# Shaping a minibinder against a CARDB domain-containing protein

The surface covered by the binder consisted mainly of β-strands, bordered by loops and a short helical stretch, and it mixed hydrophobic with polar side chains. It belonged to a CARDB domain-containing protein from Nitrososphaerota.

Target sequence: MPLLFVVLLMQSQAQATDTILGEPTLVDANGMPISGHINVNQKFYIEATLTHQGNAEQQFVYIVQIADERGSTILLKWLGGEVGPGQMLNIAVSWTPAASGTYTIDTFLWDGIHAQNALDANKSVMVSIS

Starting minibinder, 89 residues: MTIPEKYAKLDEKMLEIFKRVSKVKKKPEPSEKDFEEIMKMANEIMKMMQDIAKSLEEEKGYEVEPEIIIIGPKNLQVLFLMRILPPPQ

The predicted pose of the binder on its target:
């Protein structure tokens, strides 16, 4: 398995900061939580709130890694940006699953792709695709 | 450069454009020159992201799609997105 980004994500051990990553919510295009099963070819979004209480602007990278039941990464997306003092952002990346099964979605918040300092602990959710 | 070195350079350039965006956002009347400079910086970063994408595709077999999203001119914001799809096992 080509593991460059998997290795990077495995190094994301906690250094708590003034920046908090909320638990991921699986939402539709209108931002509404999806209940029940998600179907093959149904596009949805992995949304999280990001809040920042620090006194200065904070660079962030929101990373979403999706793995199948075998632990193989099937999707990696990252979204880089900046959050200001007292700001709250709703950030999301999309996924259109191509195959049924149970998947693990891990979300990470780092200060940079190379820097790899965790701004908050990673989160995890499982999803069943029909 | 190696892929980690390319990402280190990308981190640096992203910090530079974020600082510039923050300064422009604080201006009551940003100039055309301010936006031109941000677009120039964004184009440089896009080229760096495309080079990283090519390296990932050639060296690791990934399917990679970079994107830059610029929102403005009001509440100017720049976002960088990279989609990486590793090959199946």
């Amino acid at each position: 398995m080509p593991l460059l980004f998997v290795v990077l994500l495995m190094q994301s051990q906690a250094q708590a900061t003034d920046t908090i990553l909320g638990e991921p919510t699986l939402v539709d295009a209108n931002g509404m939580p999806i209940s029940g099963h998600i179907n093959v070819n149904q596009k949805f979004y992995i949304e999280a709130t990001l809040t920042h209480q620090g006194n200065a602007e904070q660079q962030f990278v929101y990373i979403v890694q999706i793995a199948d039941e075998r632990g193989s990464t099937i999707l990696l997306k990252w979204l880089g940006g900046e959050v200001g003092p007292g700001q709250m952002l709703n950030i999301a990346v999309s996924w259109t699953p191509a195959a049924s099964g149970t998947y693990t979605i891990d979300t990470f918040l780092w200060d940079g792709i190379h820097a790899q300092n965790a701004l908050d602990a990673n989160k995890s959710v499982m999803v069943s695709i029909s | 450069m190696t892929i980690p070195e390319k990402y280190a350079k990308l981190d640096e350039k992203m910090l530079e454009i974020f600082k510039r965006v923050s300064k422009v956002k604080k201006k009551p009347e940003p100039s055309e020159k301010d936006f031109e400079e941000i677009m120039k910086m964004a184009n440089e970063i896009m080229k760096m992201m495309q080079d990283i994408a090519k390296s990932l595709e050639e060296e690791k077999g990934y399917e990679v799609e970079p994107e830059i999203i610029i929102i403005g001119p009001k509440n100017l914001q720049v976002l960088f997105l990279m989609r990486i799809l590793p090959p199946p096992q």

All structures and binding effects described here were inferred by computation, not observed in experiments. Each step altered the running best, initially the starting design, which had no reliably modelled binding pose. Residues belong to the binder unless assigned to the target.

## 1. Ala8→Lys + Leu79→Phe

The Ala8→Lys + Leu79→Phe variant was predicted to associate with the target far more readily than the starting design. A defined pose emerged, with Lys8 in helix 1 against target His114 and Phe79 in strand 2 against target Phe60, Leu79 and Gly81. An aromatic ring plausibly suited the open surface beside a glycine, although this step did not separate the two changes. Both were carried forward.

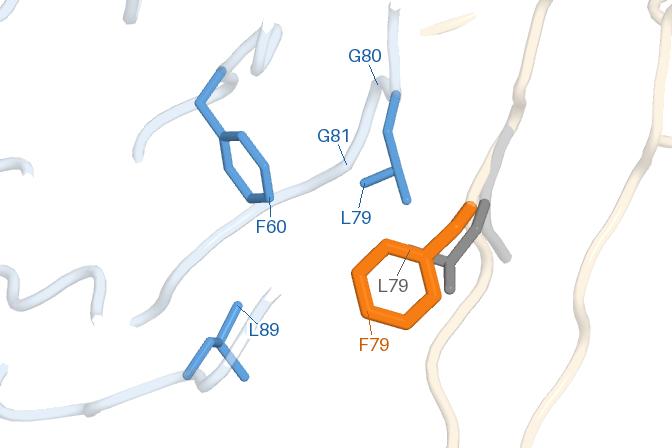
Leu79→Phe, with the old side chain gray, the new one orange, and target Phe60, Leu79, Gly80, Gly81 and Leu89 blue. Each close-up shows one of several predicted models, with close polar atoms joined by dashes; a bond that most other predictions lack is treated as absent in the text.

## 2. Phe18→His + Arg83→Trp

As a result of Phe18→His + Arg83→Trp, predicted affinity fell. His18 in helix 1 still met target Gln59, Gly81 and Glu82, adding a hydrogen bond to that glycine's backbone. Trp83 in strand 2 stayed against target Leu75 and Lys77. Ser22 lost its hydrogen bond to target Glu82, but contacts also formed elsewhere, leaving the cause unclear. Neither change was kept.

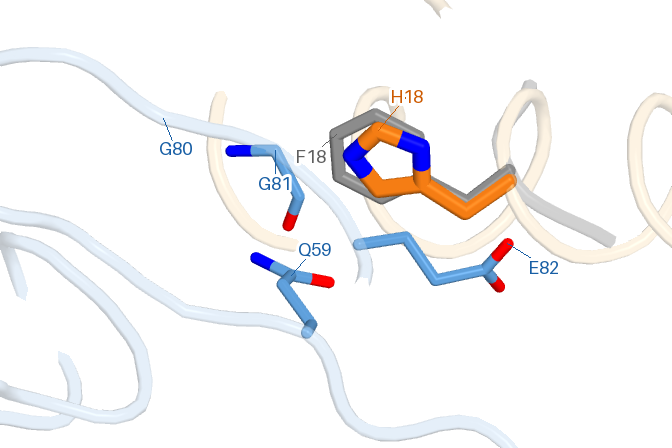
Phe18→His beside target Gln59, Gly80, Gly81 and Glu82.

## 3. Phe80→Ile

With Phe80→Ile, the binder was expected to bind far less tightly. This strand 2 position kept its backbone hydrogen bond to target Gly80. Ile80 and Met14 gained contact with target Trp78 while Tyr7 lost it, suggesting a less favorable arrangement around that ring. Phe80 was retained.

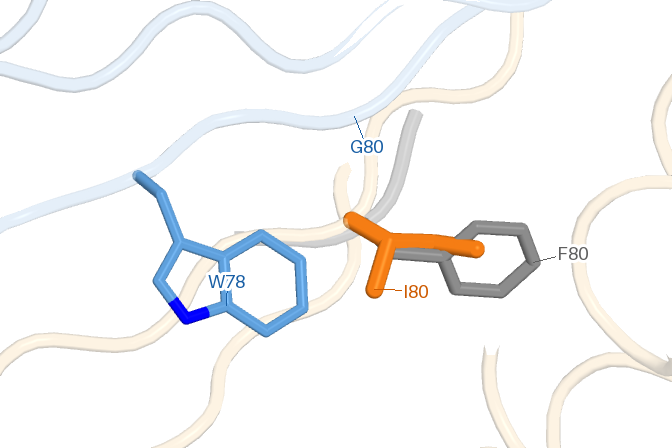
Phe80→Ile with target Trp78 and Gly80.

## 4. Phe79→Leu + Phe80→Lys

Phe79→Leu + Phe80→Lys was expected to weaken the complex greatly and was discarded. Phe79 had covered target Phe60, Leu79 and Gly81, and Phe80 had paired with the backbone of target Gly80, but the variant could not be placed reliably. Removing two rings and adding a charge probably suited this largely nonpolar patch poorly.

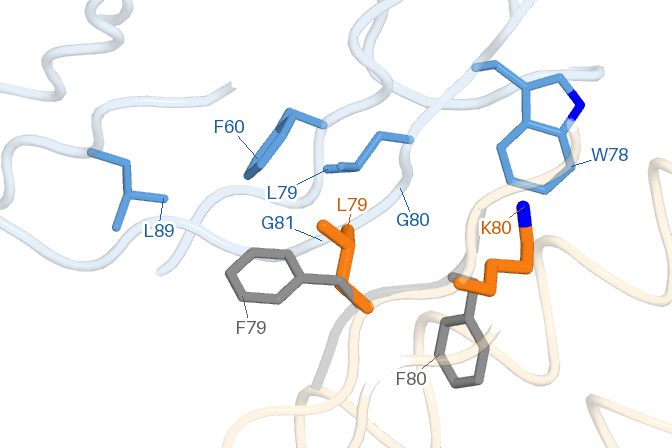
Phe79→Leu + Phe80→Lys laid onto the earlier pose, near target Phe60, Trp78, Leu79 and Gly80.

## 5. Leu81→Phe

Modelling suggested that Leu81→Phe severely hindered recognition of the target. Leu81 in strand 2 had rested on target Leu79, whereas phenylalanine gave no dependable pose. The larger, rigid ring may have crowded the paired strands. Leucine stayed.

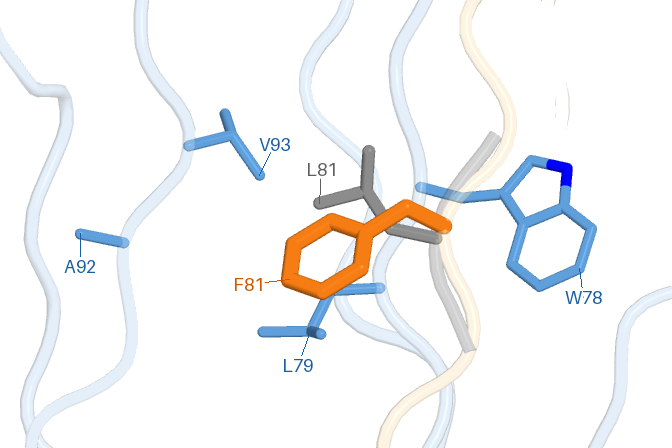
Leu81→Phe near target Trp78, Leu79, Ala92 and Val93.

## 6. Asp11→His

The Asp11→His variant was predicted to associate far less readily than the running best and was set aside. From helix 1, Asp11 had touched target Gly112 and His114 and formed hydrogen bonds to the backbone of target Ile113, His114 and Ala115. With histidine, the pose became uncertain. A compact carboxylate can accept bonds from several backbone amides at once, which an imidazole ring probably could not match.

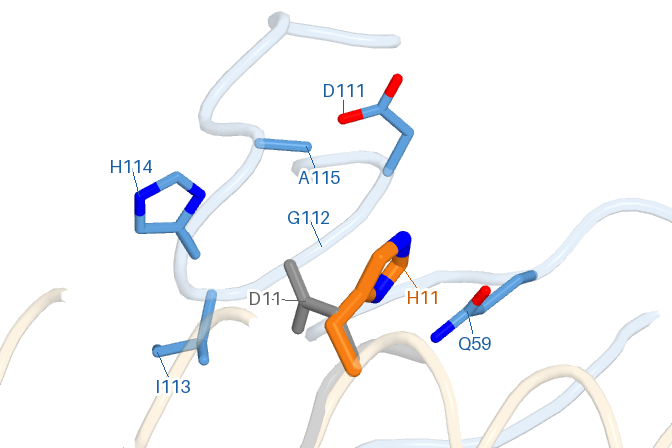
Asp11→His laid onto the earlier pose, beside target Gln59 and Asp111 through Ala115.

## 7. Pro4→Asp + Tyr7→Trp

Pro4→Asp + Tyr7→Trp brought a gain in predicted affinity. In helix 1, Pro4 had only grazed target His114, whereas Asp4 formed a hydrogen bond with it. Trp7 preserved the tyrosine's contacts with target Trp78 and Ile113, and its broader ring also reached target His114. Met14 now met target Trp78. Either the polar bond or the fuller packing could have helped, and both changes entered the running best.

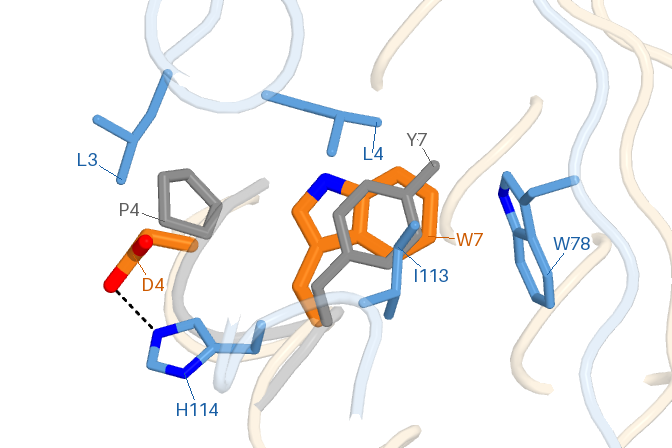
Pro4→Asp + Tyr7→Trp with target Leu3, Leu4, Trp78, Ile113 and His114.

## 8. Lys26→Arg

With Lys26→Arg, the binder was expected to bind about as tightly as before. Both side chains made a salt bridge from helix 1 to target Glu57, so either positive group apparently served. The running best kept lysine.

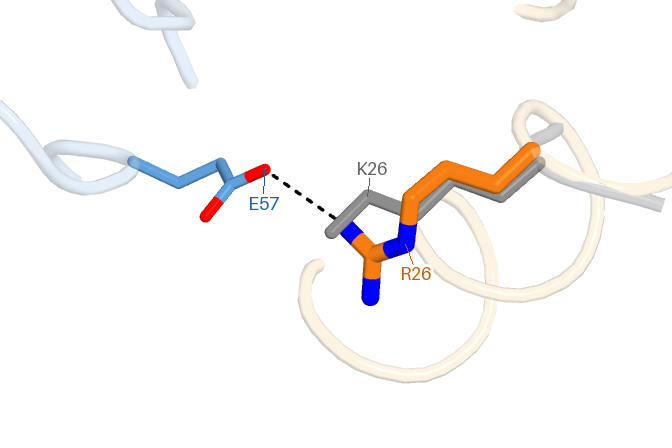
Lys26→Arg opposite target Glu57.

## 9. Leu15→Val + Ile84→Val

Leu15→Val + Ile84→Val was expected to weaken the complex sharply. Leu15 in helix 1 had lain against target Gln59. Ile84 in strand 2 had contacted target Phe5 and Leu76, pairing with the latter's backbone. The variant had no trustworthy pose, perhaps because the shorter side chains left gaps, but neither change could be singled out. Both were dropped.

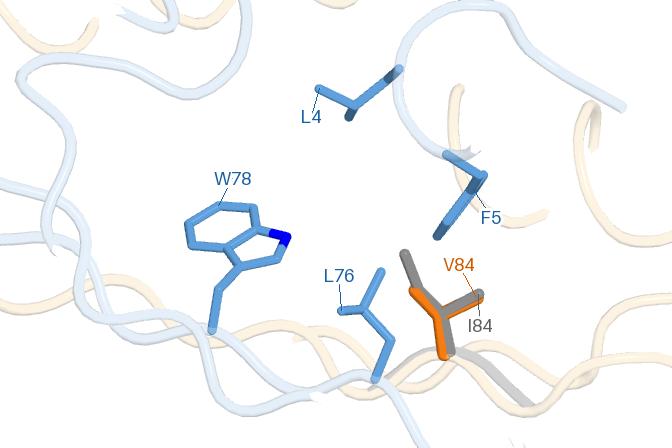
Ile84→Val among target Leu4, Phe5, Leu76 and Trp78.

## 10. Leu10→Val

The model indicated that Leu10→Val greatly impaired recognition. Leu10 in helix 1 had leaned on target Trp78, and valine left the binder's placement unresolved. Valine is shorter and less favorable in helices, so lost reach or a less stable helix could have been responsible. Leucine was retained.

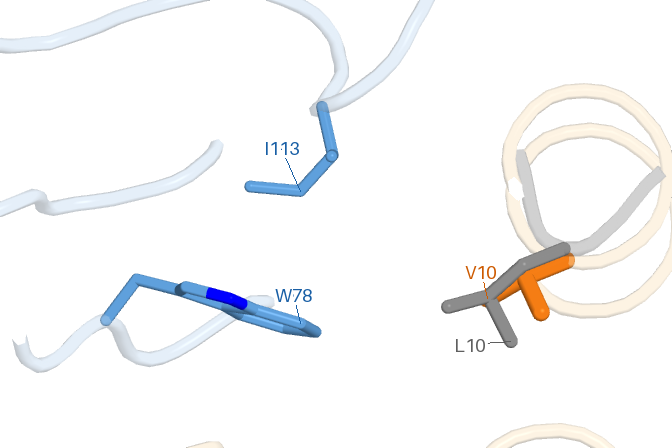
Leu10→Val beside target Trp78 and Ile113.

## 11. Leu85→Ile

The Leu85→Ile variant was predicted to associate more readily and became the running best. Both isomers touched target Leu75, so the contacts alone did not explain the gain. Isoleucine branches at the β-carbon and favors extended backbones, which may have steadied strand 2.

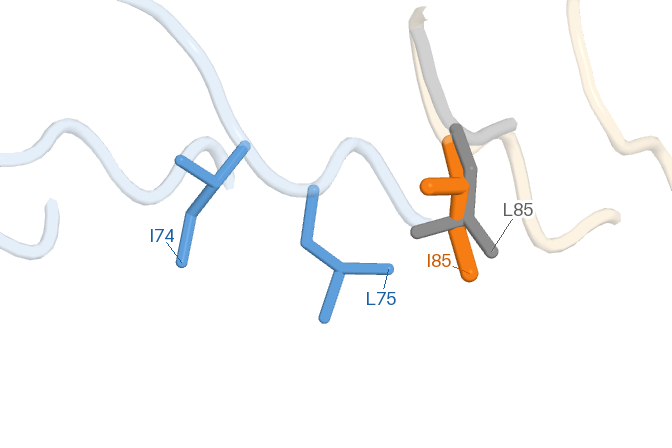
Leu85→Ile with target Ile74 and Leu75.

## 12. Arg83→Ser

As a result of Arg83→Ser, computed affinity rose. Arginine had lain across target Leu75 and Lys77, while serine touched only the lysine. Elsewhere, Ser22 gained contact with target Glu57. Removing a bulky, positive side chain beside target Lys77 may have relieved crowding or repulsion. The change was carried forward.

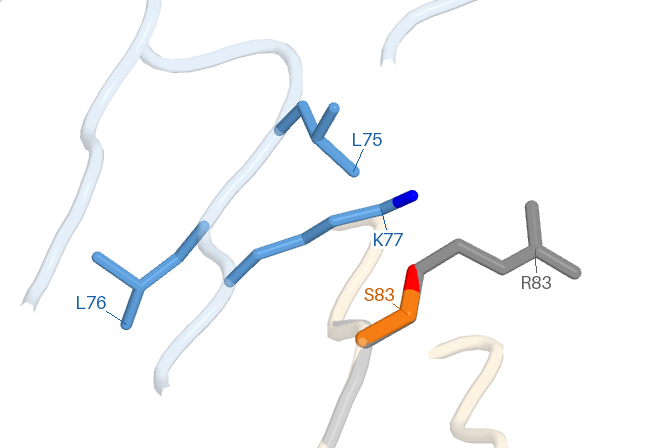
Arg83→Ser alongside target Leu75, Leu76 and Lys77.

## 13. Asp4→Gln

With Asp4→Gln, binding was expected to remain about as tight. Gln4 still formed a hydrogen bond to target His114, using its own backbone, while Tyr62 lost contact with target Phe5. A negative charge at position 4 therefore seemed dispensable. The running best kept Asp4.

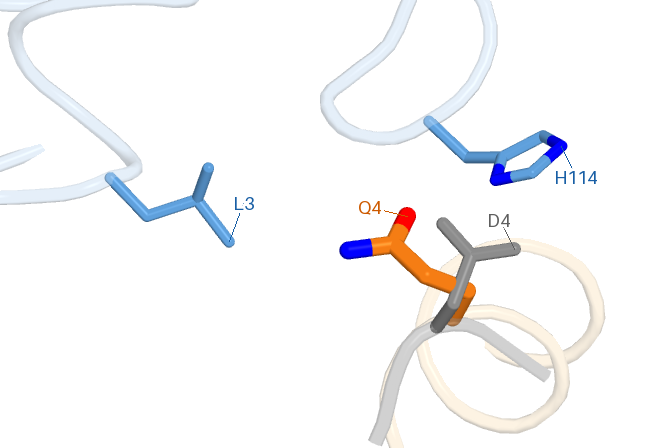
Asp4→Gln near target Leu3 and His114.

## 14. Leu15→Lys + Ser83→Gln

Leu15→Lys + Ser83→Gln was expected to leave the strength of the complex essentially unchanged. Lys15 only brushed target Gln59, where leucine had packed, and Tyr62 left target Phe5. Gln83, however, reached target Leu75 and added a hydrogen bond to target Lys77. These effects may have cancelled or each been small. The pair was not adopted.

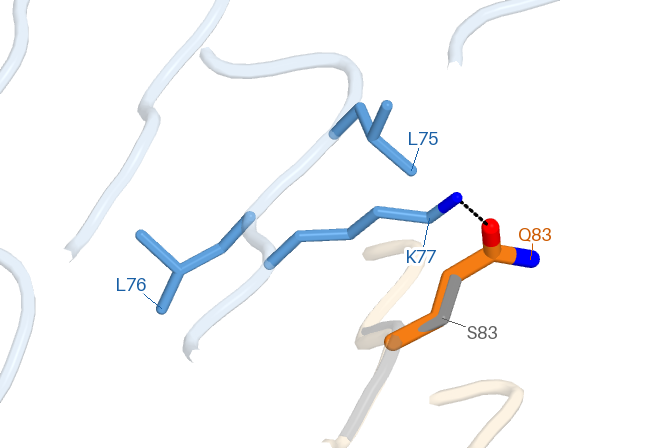
Ser83→Gln with target Leu75, Leu76 and Lys77.

## 15. Tyr62→Phe + Leu81→Ser

Modelling suggested that Tyr62→Phe + Leu81→Ser made little difference to recognition. Loop residue 62 lost its steady contact with target Phe5. Ser81 still touched target Leu79 and added a hydrogen bond to the backbone of target Trp78, possibly offsetting its smaller nonpolar surface. Met49 also reached that tryptophan, while Ser22 left target Glu57. The running best stood.

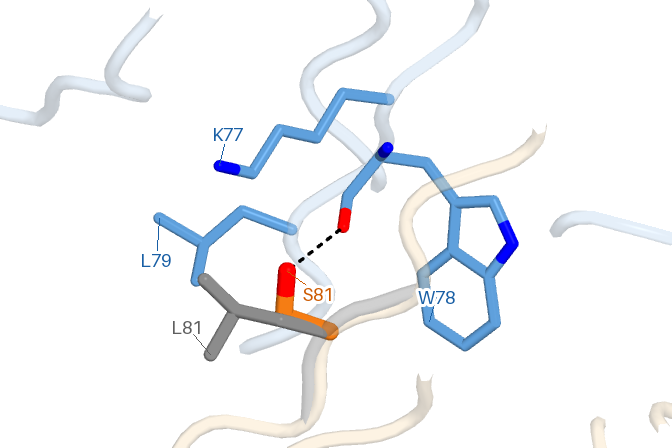
Leu81→Ser beside target Lys77, Trp78 and Leu79.

## 16. Asp11→Met

The Asp11→Met variant was predicted to associate less readily than the running best and was not kept. Methionine still touched target Gly112 and Ile113, and its backbone bonded to target Gln59, but the hydrogen bonds to the target loop disappeared. Trp7, Leu15 and Ser22 also lost contacts, although Met14 reached target Gly80. Together with step 6, this suggested that packing could not replace aspartate's polar network.

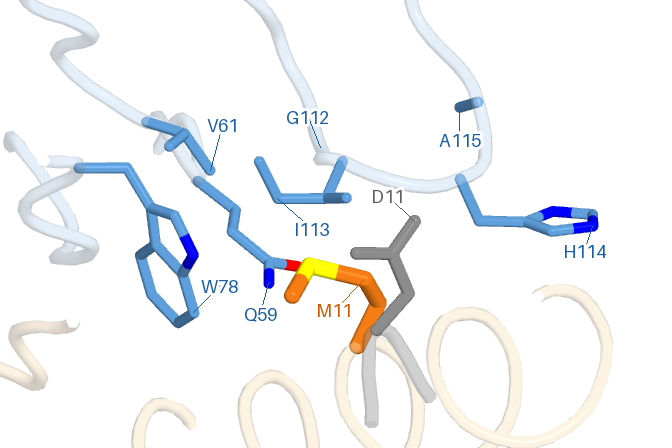
Asp11→Met with target Gln59, Trp78 and Gly112 through Ala115.

## 17. Ser83→Tyr

Ser83→Tyr led to a loss of predicted affinity. Tyrosine kept the contact with target Lys77 and extended to target Leu75, as arginine had. Glutamine had reached both without a net penalty in step 14, so the bulk of the rigid ring seemed a likelier cause than the added contact. Serine remained.

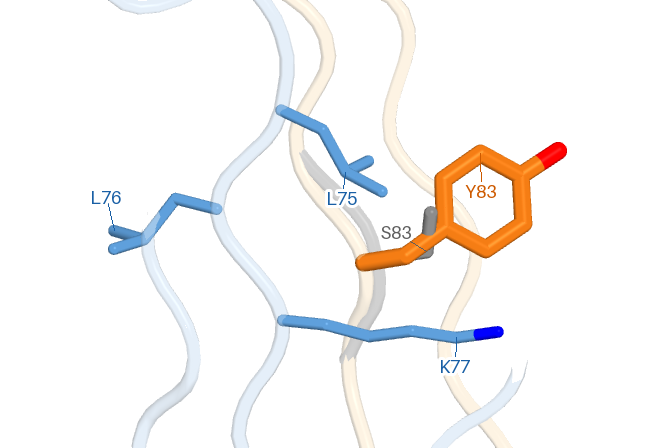
Ser83→Tyr opposite target Leu75, Leu76 and Lys77.

## 18. Ile84→Trp

With Ile84→Trp, the binder was expected to bind far less tightly. Tryptophan preserved the packing and backbone pairing with target Leu76 and also reached target Phe5 and Trp78. Lys60 met target Met1, but Leu15, Ser22 and Tyr62 parted from target Gln59, Glu57 and Phe5, respectively. The large ring may have gained local contacts by shifting the wider interface. The change was rejected.

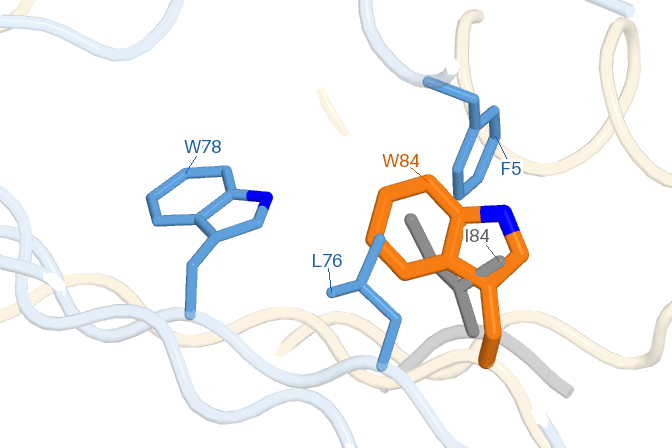
Ile84→Trp among target Phe5, Leu76 and Trp78.

## The final design

The best design overall came from step 12 and was predicted to bind far better than the start. It carried Pro4→Asp + Tyr7→Trp + Ala8→Lys + Leu79→Phe + Arg83→Ser + Leu85→Ile, and its interface was modelled with confidence.

Final sequence: MTIDEKWKKLDEKMLEIFKRVSKVKKKPEPSEKDFEEIMKMANEIMKMMQDIAKSLEEEKGYEVEPEIIIIGPKNLQVFFLMSIIPPPQ

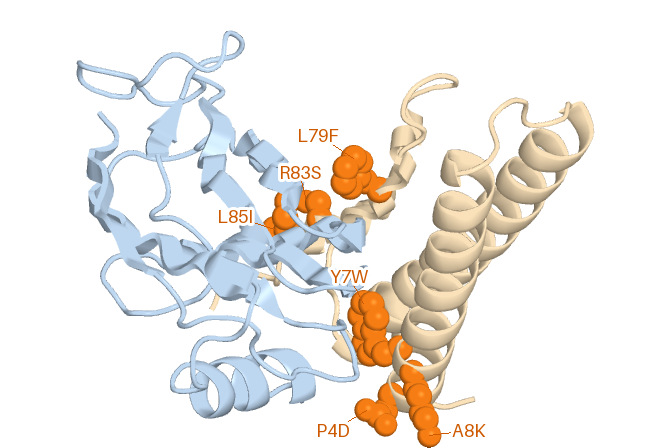
The final complex, with the target pale blue, the binder pale orange and the side chains that differ from the start as orange spheres.

## What the target wanted from a binder

The predictions favored a strand whose backbone, at positions 80, 82 and 84, paired with target Gly80, Trp78 and Leu76. Its preferred side chains were phenylalanine at 79 and 80, isoleucine at 84 and 85, and a small, neutral serine at 83, although position 79 was only ever changed alongside another.

Beside that strand, they favored a helix presenting Asp11 to the backbone of target Ile113 through Ala115. Hydrophobic Trp7, Leu10 and Met14 surrounded target Trp78, Asp4 and Lys8 met target His114, and Phe18 lay over target Gly81. Positions 4 and 26 tolerated the alternatives tried, as did 15, 62 and 81 within particular pairs of changes.

The predictions argued against replacing Asp11 or Phe80, shortening Leu10, or shortening Leu15 and Ile84 together. They also disfavored aromatic side chains at 81, 83 and 84, even where a ring touched more of the target.